# Tuning a nanobody against a Bacteroidales winged helix-turn-helix protein

The target is a winged helix-turn-helix domain-containing protein from Bacteroidales: MDKTTIGVNAGIVWRTIDSSGRAWKYEELKKETKLSDRDLNAAIGWLARENKIEFDSEMPDGEEVMHVEMNVYF

The starting nanobody is: EVQLVESGGGVVQPGGSLRLSCAASGFTFSLYYMSWVRQAPGKGPEWVSWINPSGGRTFYADSVKGRFTISRDNSKNTLYLQMNSLRPEDTALYYCARDLVISGRIIIDYSSQGTLVTVSS

The two are predicted to dock like this:
Amino acid sequence: MDKTTIGVNAGIVWRTIDSSGRAWKYEELKKETKLSDRDLNAAIGWLARENKIEFDSEMPDGEEVMHVEMNVYF
Amino acid sequence: EVQLVESGGGVVQPGGSLRLSCAASGFTFSLYYMSWVRQAPGKGPEWVSWINPSGGRTFYADSVKGRFTISRDNSKNTLYLQMNSLRPEDTALYYCARDLVISGRIIIDYSSQGTLVTVSS
């Protein structure tokens, strides 16, 4: 695994979420992208570092969903 | 079919309170940002508040901060707006909306018909 592969996978993950306009569960995203856990988590880490996605969790034990980072201000 | 049905509007005196409800159906409610929008007589639409899918993050227009509280109950597919310390300038048609977030922008793709809130003595 290298920086180029992580960046390419991050692009795939971001476009998958963004094109839908909605939040995604991890396993749903893994199924759709067909990435391994290792590749998917590395891509998610890249997007999080670049402030491109937002994480949303209802409970400590609840499911976590991901959404593209919102640029809208109030 | 995506449906959003709001309720709870009415006439209230200044300083009063109202709670709006919005019942959602036809989509996976818990995966979408939702918003309340209002349109005062003779004015364009104004986004009042947004809420993320879980309900853990909320956003408010400056004009309503500290007075309005948005919330959701994903088990009941219902969105709420608690409006306190109402002022005459809050008089508007209020409607709920399902939001898409695309390239960092919020876009309304479905909205309710609206419920009238009148703040007057």

The site spans target Asp18 to Ser20 in a helix, the following Gly21 to Ala23 loop, strands carrying Asp56 and His67, and a loop around Met70. The nanobody meets it with all three binding loops: CDR1 around position 31, CDR2 around 54 and CDR3 around 101.

Numbering is sequential along each chain, and residues belong to the binder unless marked as the target's. All structures and outcomes here are computed, not measured in a laboratory. Each variant is built on, and compared with, the best design so far, called the reference.

## p.Trp50Ile, p.Pro53Arg and p.Ser103Lys

What do two positive charges and a smaller residue 50 bring?

Result: The variant performs about the same in silico, so the start remains the reference. Arg53 forms a salt bridge with target Glu69, and Lys103 replaces hydrogen bonds to target Asp18 with another. However, the binder shifts and Tyr33 leaves target His67 and Met70, so gains and losses may cancel.

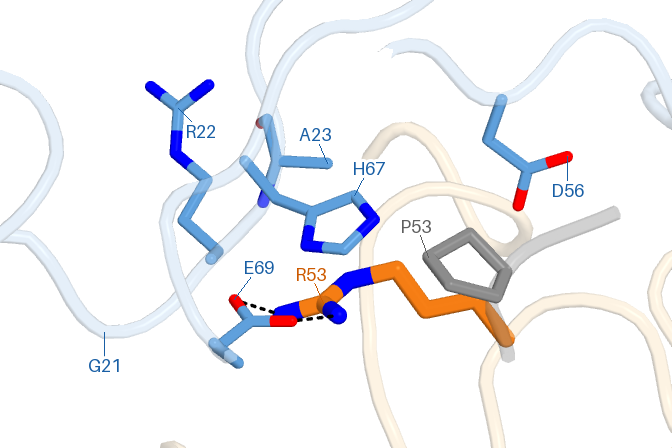
Mutation p.Pro53Arg (old side chain gray, new orange) with target Arg22, Ala23 and Glu69 (blue). In every panel, a dashed line is a polar contact in that particular model; the discussion ignores those that don't recur across predictions.

## p.Leu31Phe, p.Val101Tyr and p.Ser103Tyr

How do three new aromatic rings in CDR1 and CDR3 fare?

Result: They are predicted to weaken binding greatly. In the reference, Val101 rests against target His67 and Val68, while Ser103 hydrogen-bonds to target Asp18. Rings may crowd these spots, but the variant cannot be placed reliably enough to tell.

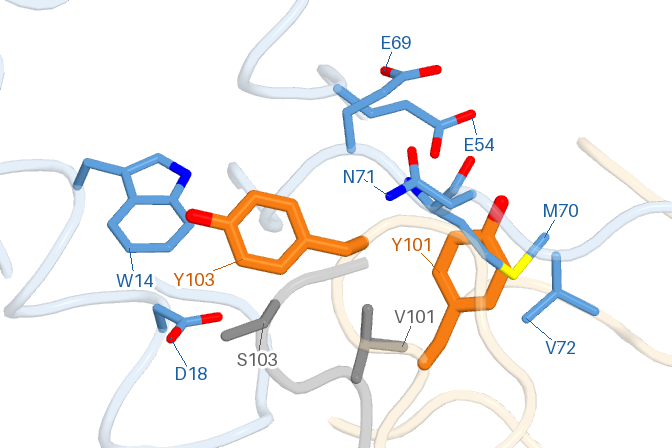
Mutations p.Val101Tyr and p.Ser103Tyr laid onto the reference pose, with target Trp14, Asp18 and Met70.

## p.Arg57Thr, p.Ile102Thr and p.Gly104Phe

What follows from two threonines and a ring in place of a CDR3 glycine?

Result: Predicted binding is essentially unchanged, and the reference stays. Position 57 loses its salt bridge to target Glu54. The backbone hydrogen bond to target Asn71 passes from residue 104 to Ser103, which also meets target Trp14, perhaps compensating.

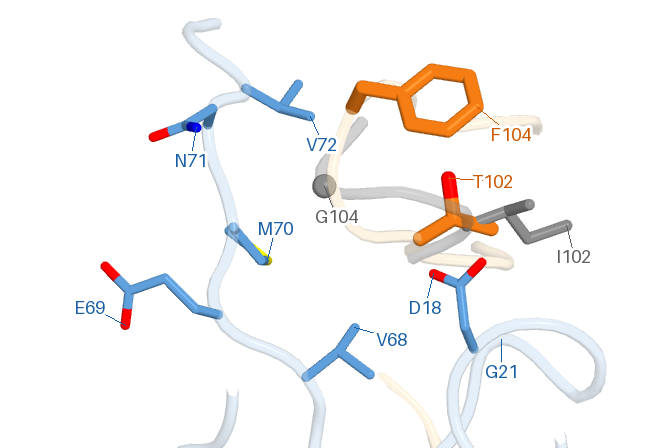
Mutations p.Gly104Phe and p.Ile102Thr with target Asp18, Asn71 and Val72.

## p.Gly104Pro and p.Ile106Val

Does a stiffer, slightly trimmed CDR3 suit the site?

Result: This variant underperforms in silico. Gly104 had bonded backbone to backbone with target Asn71, and Ile106 had touched target Met70. Proline restricts the backbone and lacks an amide hydrogen, which could disrupt that pairing, though no dependable pose confirms it.

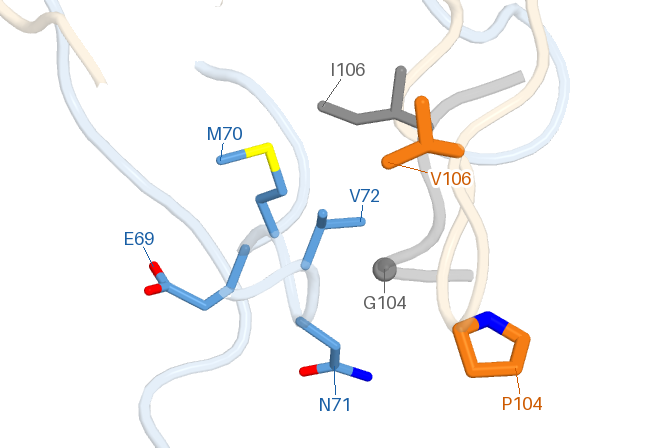
Mutations p.Gly104Pro and p.Ile106Val laid onto the reference pose, with target Glu69 to Val72.

## p.Pro53Tyr, p.Arg57Asn and p.Phe59Ser

What if the CDR2 region gains one aromatic ring while shedding another and a charge?

Result: The mutations are predicted to strengthen binding, and the variant becomes the reference. Pro53 only grazed the target, whereas Tyr53 lies against target Arg22, Ala23 and His67 in a shifted pose. Its broad ring plausibly outweighs the contacts that positions 57 and 59 give up with target Glu54 and Phe74, although its effect is not isolated.

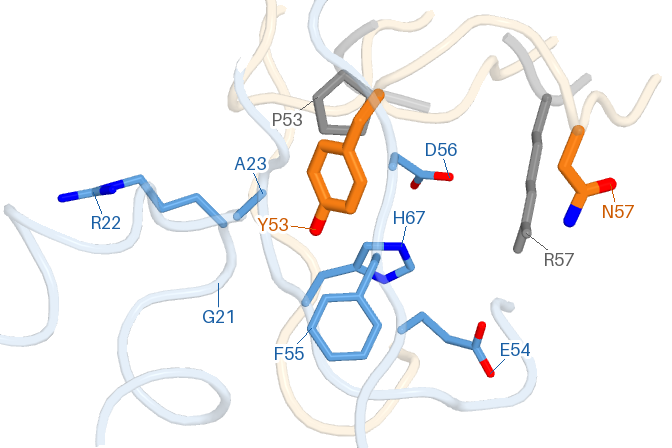
Mutations p.Pro53Tyr and p.Arg57Asn with target Arg22, Ala23, Glu54 and His67.

## p.Tyr33Val and p.Gly56Ser

How does a smaller CDR1 residue combine with a new CDR2 side chain?

Result: The pair outperforms the reference in silico and is carried forward. Tyr33 touched target Val72, while Val33 meets target Met70, as Trp50 and Val101 now do too. Ser56 adds contact with target Glu58. Hydrophobic clustering around the methionine may help, as may the serine.

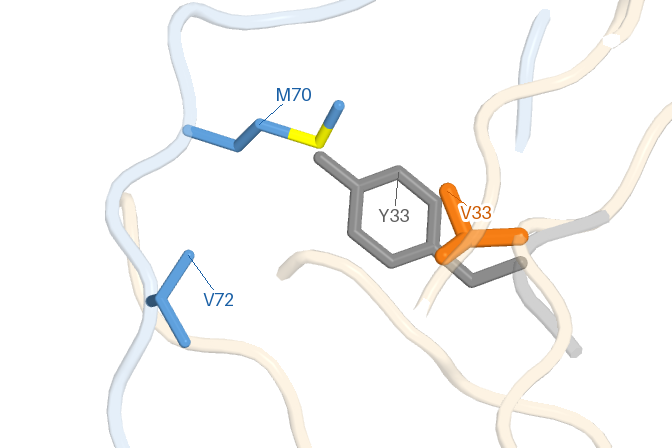
Mutation p.Tyr33Val with target Met70 and Val72.

## p.Tyr32Glu, p.Ser54His and p.Ser103His

Can a glutamate and two histidines stand in for three hydroxyl-bearing residues?

Result: Binding is predicted to weaken sharply, and no reliable pose emerges. Tyr32 had leaned on target Arg22, while Ser54 and Ser103 hydrogen-bonded to target Asp56 and Asp18, respectively. Histidine rings may be unable to reproduce those short-range bonds.

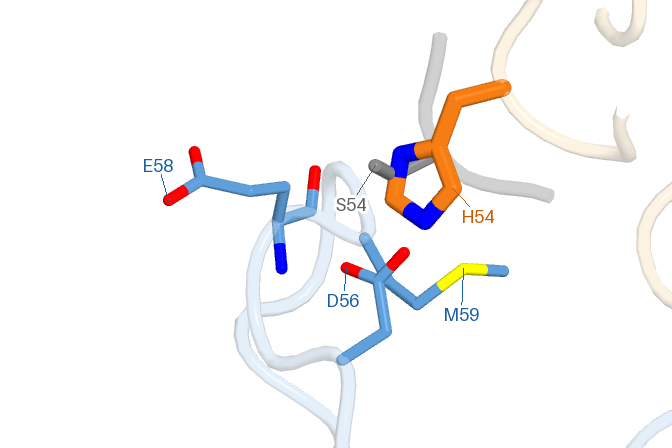
Mutation p.Ser54His with target Asp56, Glu58 and Met59.

## p.Val33Leu and p.Tyr53Pro

What happens when residue 33 lengthens and proline returns at 53?

Result: The variant underperforms in silico. Leu33 keeps the contact with target Met70. Pro53 touches target Ala23 and Met70 but misses target His67, suggesting that the tyrosine's reach matters.

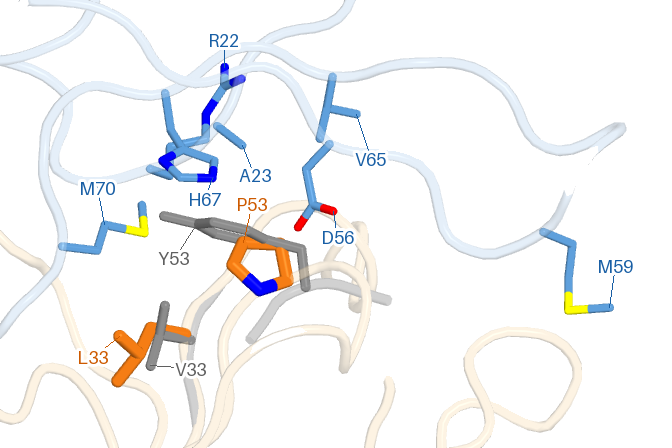
Mutations p.Tyr53Pro and p.Val33Leu with target Ala23, His67 and Met70.

## p.Val33Ser, p.Tyr53Pro and p.Ser59Phe

How does that proline fare alongside a polar residue 33 and a restored Phe59?

Result: This combination underperforms by a wide margin in silico. Pro53 again misses target His67, Ser33 only brushes target Met70, and Ser54 loses a backbone hydrogen bond to target Asp56. Phe59 reaches target Val72 and Phe74, apparently too little to compensate.

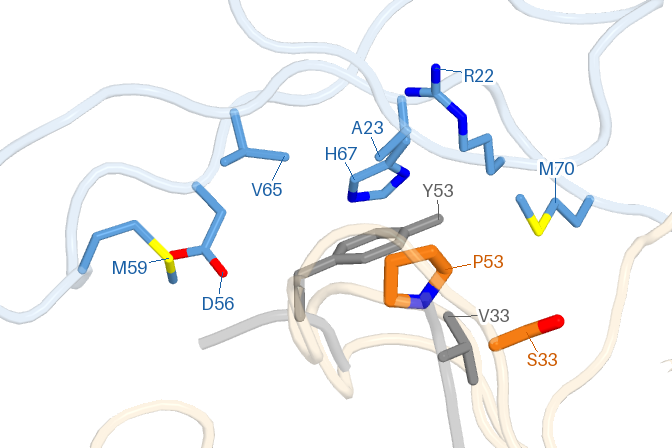
Mutations p.Tyr53Pro and p.Val33Ser with target Asp56, His67 and Met70.

## p.Ser59Phe, p.Leu100Arg and p.Ile102Thr

What if Phe59 instead accompanies a more polar CDR3?

Result: The set is predicted to strengthen binding and gives the new reference. Leu100 simply touched target Gly21, whereas Arg100 also hydrogen-bonds to the backbone of target Ser19 and Ser20. Thr102 bonds to target Asp18, which isoleucine only skimmed, although Ser103 gives up one bond there. Phe59 meets target Tyr73.

A helix end exposes carbonyl oxygens, so hydrogen-bond donors plausibly suit it. Phe59 and Thr102 each appeared earlier without a gain, which hints at Arg100 or the combination.

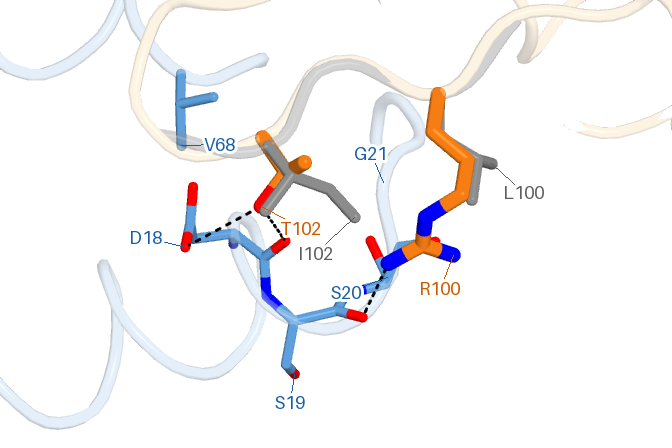
Mutations p.Leu100Arg and p.Ile102Thr with target Asp18 to Gly21.

## p.Trp50Phe, p.Tyr53Met and p.Ser54His

How does CDR2 respond when its bulk is redistributed?

Result: The variant falls far short of the reference in silico and has no trustworthy placement. Tyr53 had spanned target Ala23, Asp56, Met59, Val65 and His67, a surface that flexible methionine may cover poorly. Disturbing Ser54's bonds to target Asp56, or Trp50's contact with target Val72, could also be responsible.

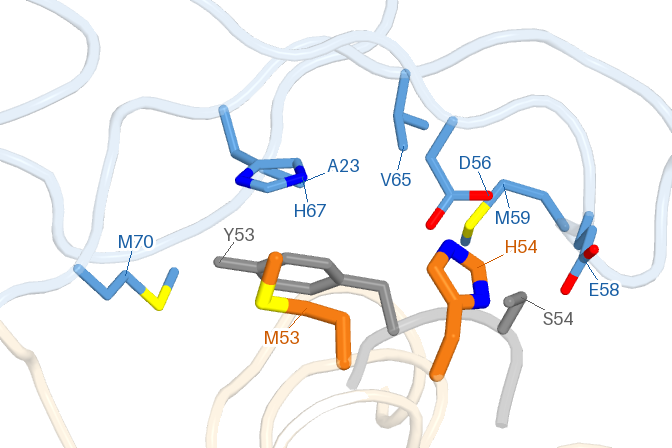
Mutations p.Tyr53Met and p.Ser54His with target Asp56, Met59, Val65 and His67.

## p.Tyr32Phe, p.Ser103Gly and p.Arg105Glu

What comes of removing two hydroxyls and reversing a CDR3 charge?

Result: These mutations are predicted to weaken binding. Phe32 still meets target Arg22, Gly103 keeps the backbone bond to target Asp18, and Glu105 hardly reaches target Asn71. Arg100 loses its bond to target Ser20, perhaps reflecting a looser loop, while the added negative charge may not suit this acidic site.

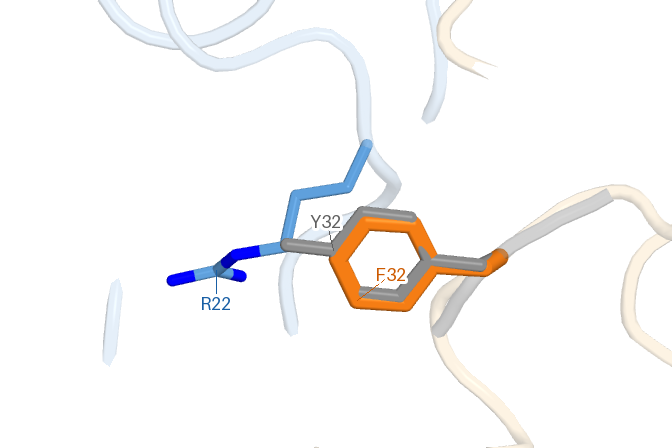
Mutation p.Tyr32Phe with target Arg22.

## p.Val33Tyr, p.Asn57Lys and p.Ser103Arg

What does restoring Tyr33 alongside two basic residues do?

Result: The variant underperforms heavily in silico. Yet Tyr33 contacts target Met70, which Val33 only grazes in this reference, Lys57 brushes target Glu54, and Arg103 retains the backbone bond to target Asp18. The contacts do not explain the drop.

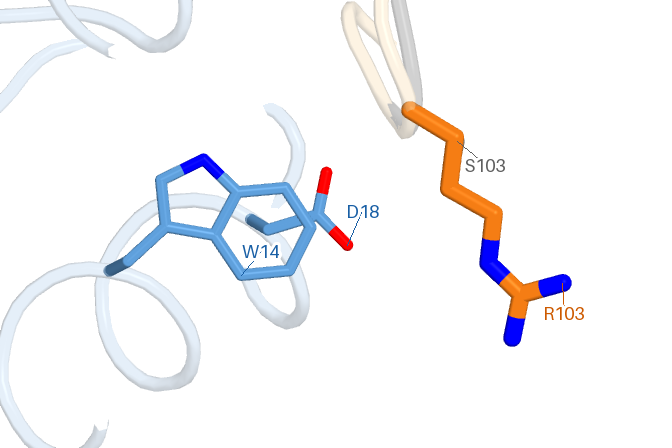
Mutation p.Ser103Arg with target Trp14 and Asp18.

## p.Trp50Glu, p.Ser54Asn and p.Arg100His

Can different polar groups serve at three contact positions?

Result: Much weaker binding is predicted, with the pose left uncertain. Glutamate puts a charge where Trp50 met hydrophobic target Val72, and asparagine needs more room than serine beside target Asp56. Histidine lacks arginine's reach toward target Ser19 and Ser20. Any of these could contribute.

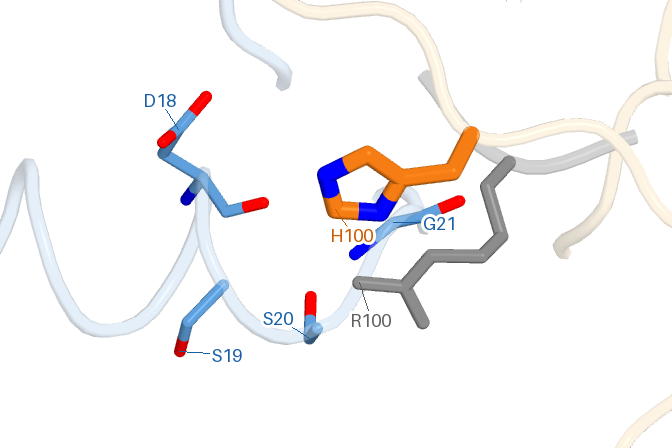
Mutation p.Arg100His with target Asp18 to Gly21.

## p.Leu31Asn, p.Tyr53Arg and p.Thr102Glu

What if each binding loop becomes more polar?

Result: In silico, the variant greatly underperforms and finds no convincing pose. It removes the leucine lying against target Arg22 and Ala23, along with Tyr53's ring. It also swaps the hydroxyl bonded to target Asp18 for a carboxylate, which would probably be repelled.

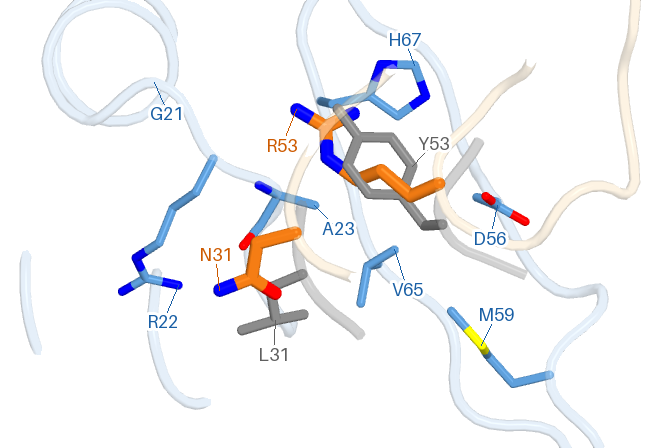
Mutations p.Tyr53Arg and p.Leu31Asn with target Arg22, Ala23, Asp56 and His67.

## p.Tyr32Phe and p.Asn52Thr

How do two conservative swaps in CDR1 and CDR2 fare?

Result: They are predicted to weaken binding substantially. Phe32 stays against target Arg22, but residue 52 trades its hydrogen bond to target Asp56 for contact with target Met70. Neighbouring Tyr53 loses target Asp56, Met59 and Val65, suggesting that Asn52 helps position the ring.

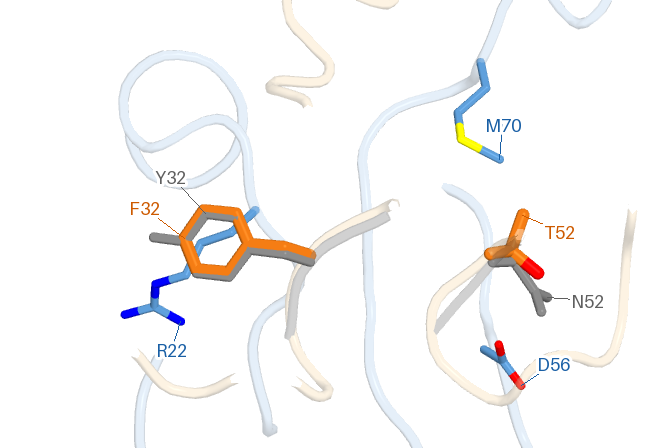
Mutations p.Tyr32Phe and p.Asn52Thr with target Arg22, Asp56 and Met70.

## The best design and what the target wants

The best design overall is: EVQLVESGGGVVQPGGSLRLSCAASGFTFSLYVMSWVRQAPGKGPEWVSWINYSGSNTFYADSVKGRFTISRDNSKNTLYLQMNSLRPEDTALYYCARDRVTSGRIIIDYSSQGTLVTVSS

It carries p.Tyr33Val, p.Pro53Tyr, p.Gly56Ser, p.Arg57Asn, p.Leu100Arg and p.Ile102Thr, with position 59 back at phenylalanine. It far outperforms the start in silico, and its interface is predicted with moderate confidence.

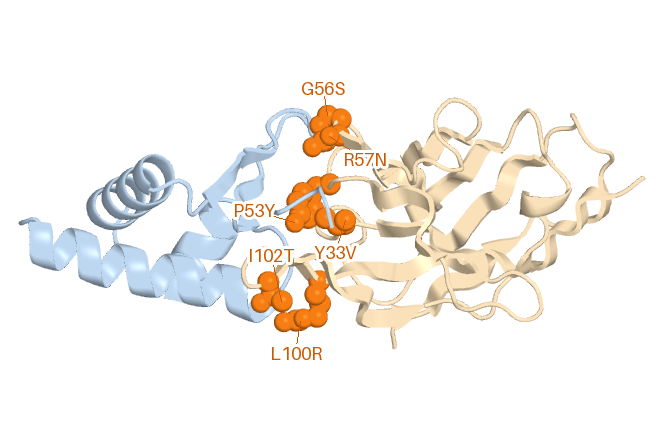
The final complex, with the target pale blue, the binder pale orange and side chains that differ from the start as orange spheres.

Because mutations always came in groups, preferences at single positions are inferences. In CDR2, the predictions favor a broad aromatic ring at 53, reaching from target Ala23 to His67. They favor flanking it with small polar Asn52 and Ser54, which hydrogen-bond to target Asp56.

In CDR3, they favor donors such as Arg100 and Thr102 facing the helix end at target Asp18 to Ser20. Compact Val101, Ser103 and Gly104 supply backbone bonds to target Gly21, Asp18 and Asn71. Around these, the favored design keeps Leu31 and Tyr32 against target Arg22, a small hydrophobic residue at 33, and aromatic Trp50 and Phe59 against target Val72 and Tyr73.

The predictions disfavor variants that enlarge Ser54, replace Asn52 or Tyr53, put rings at 101 or 103, place proline at 104, or bring an acidic side chain up to target Asp18.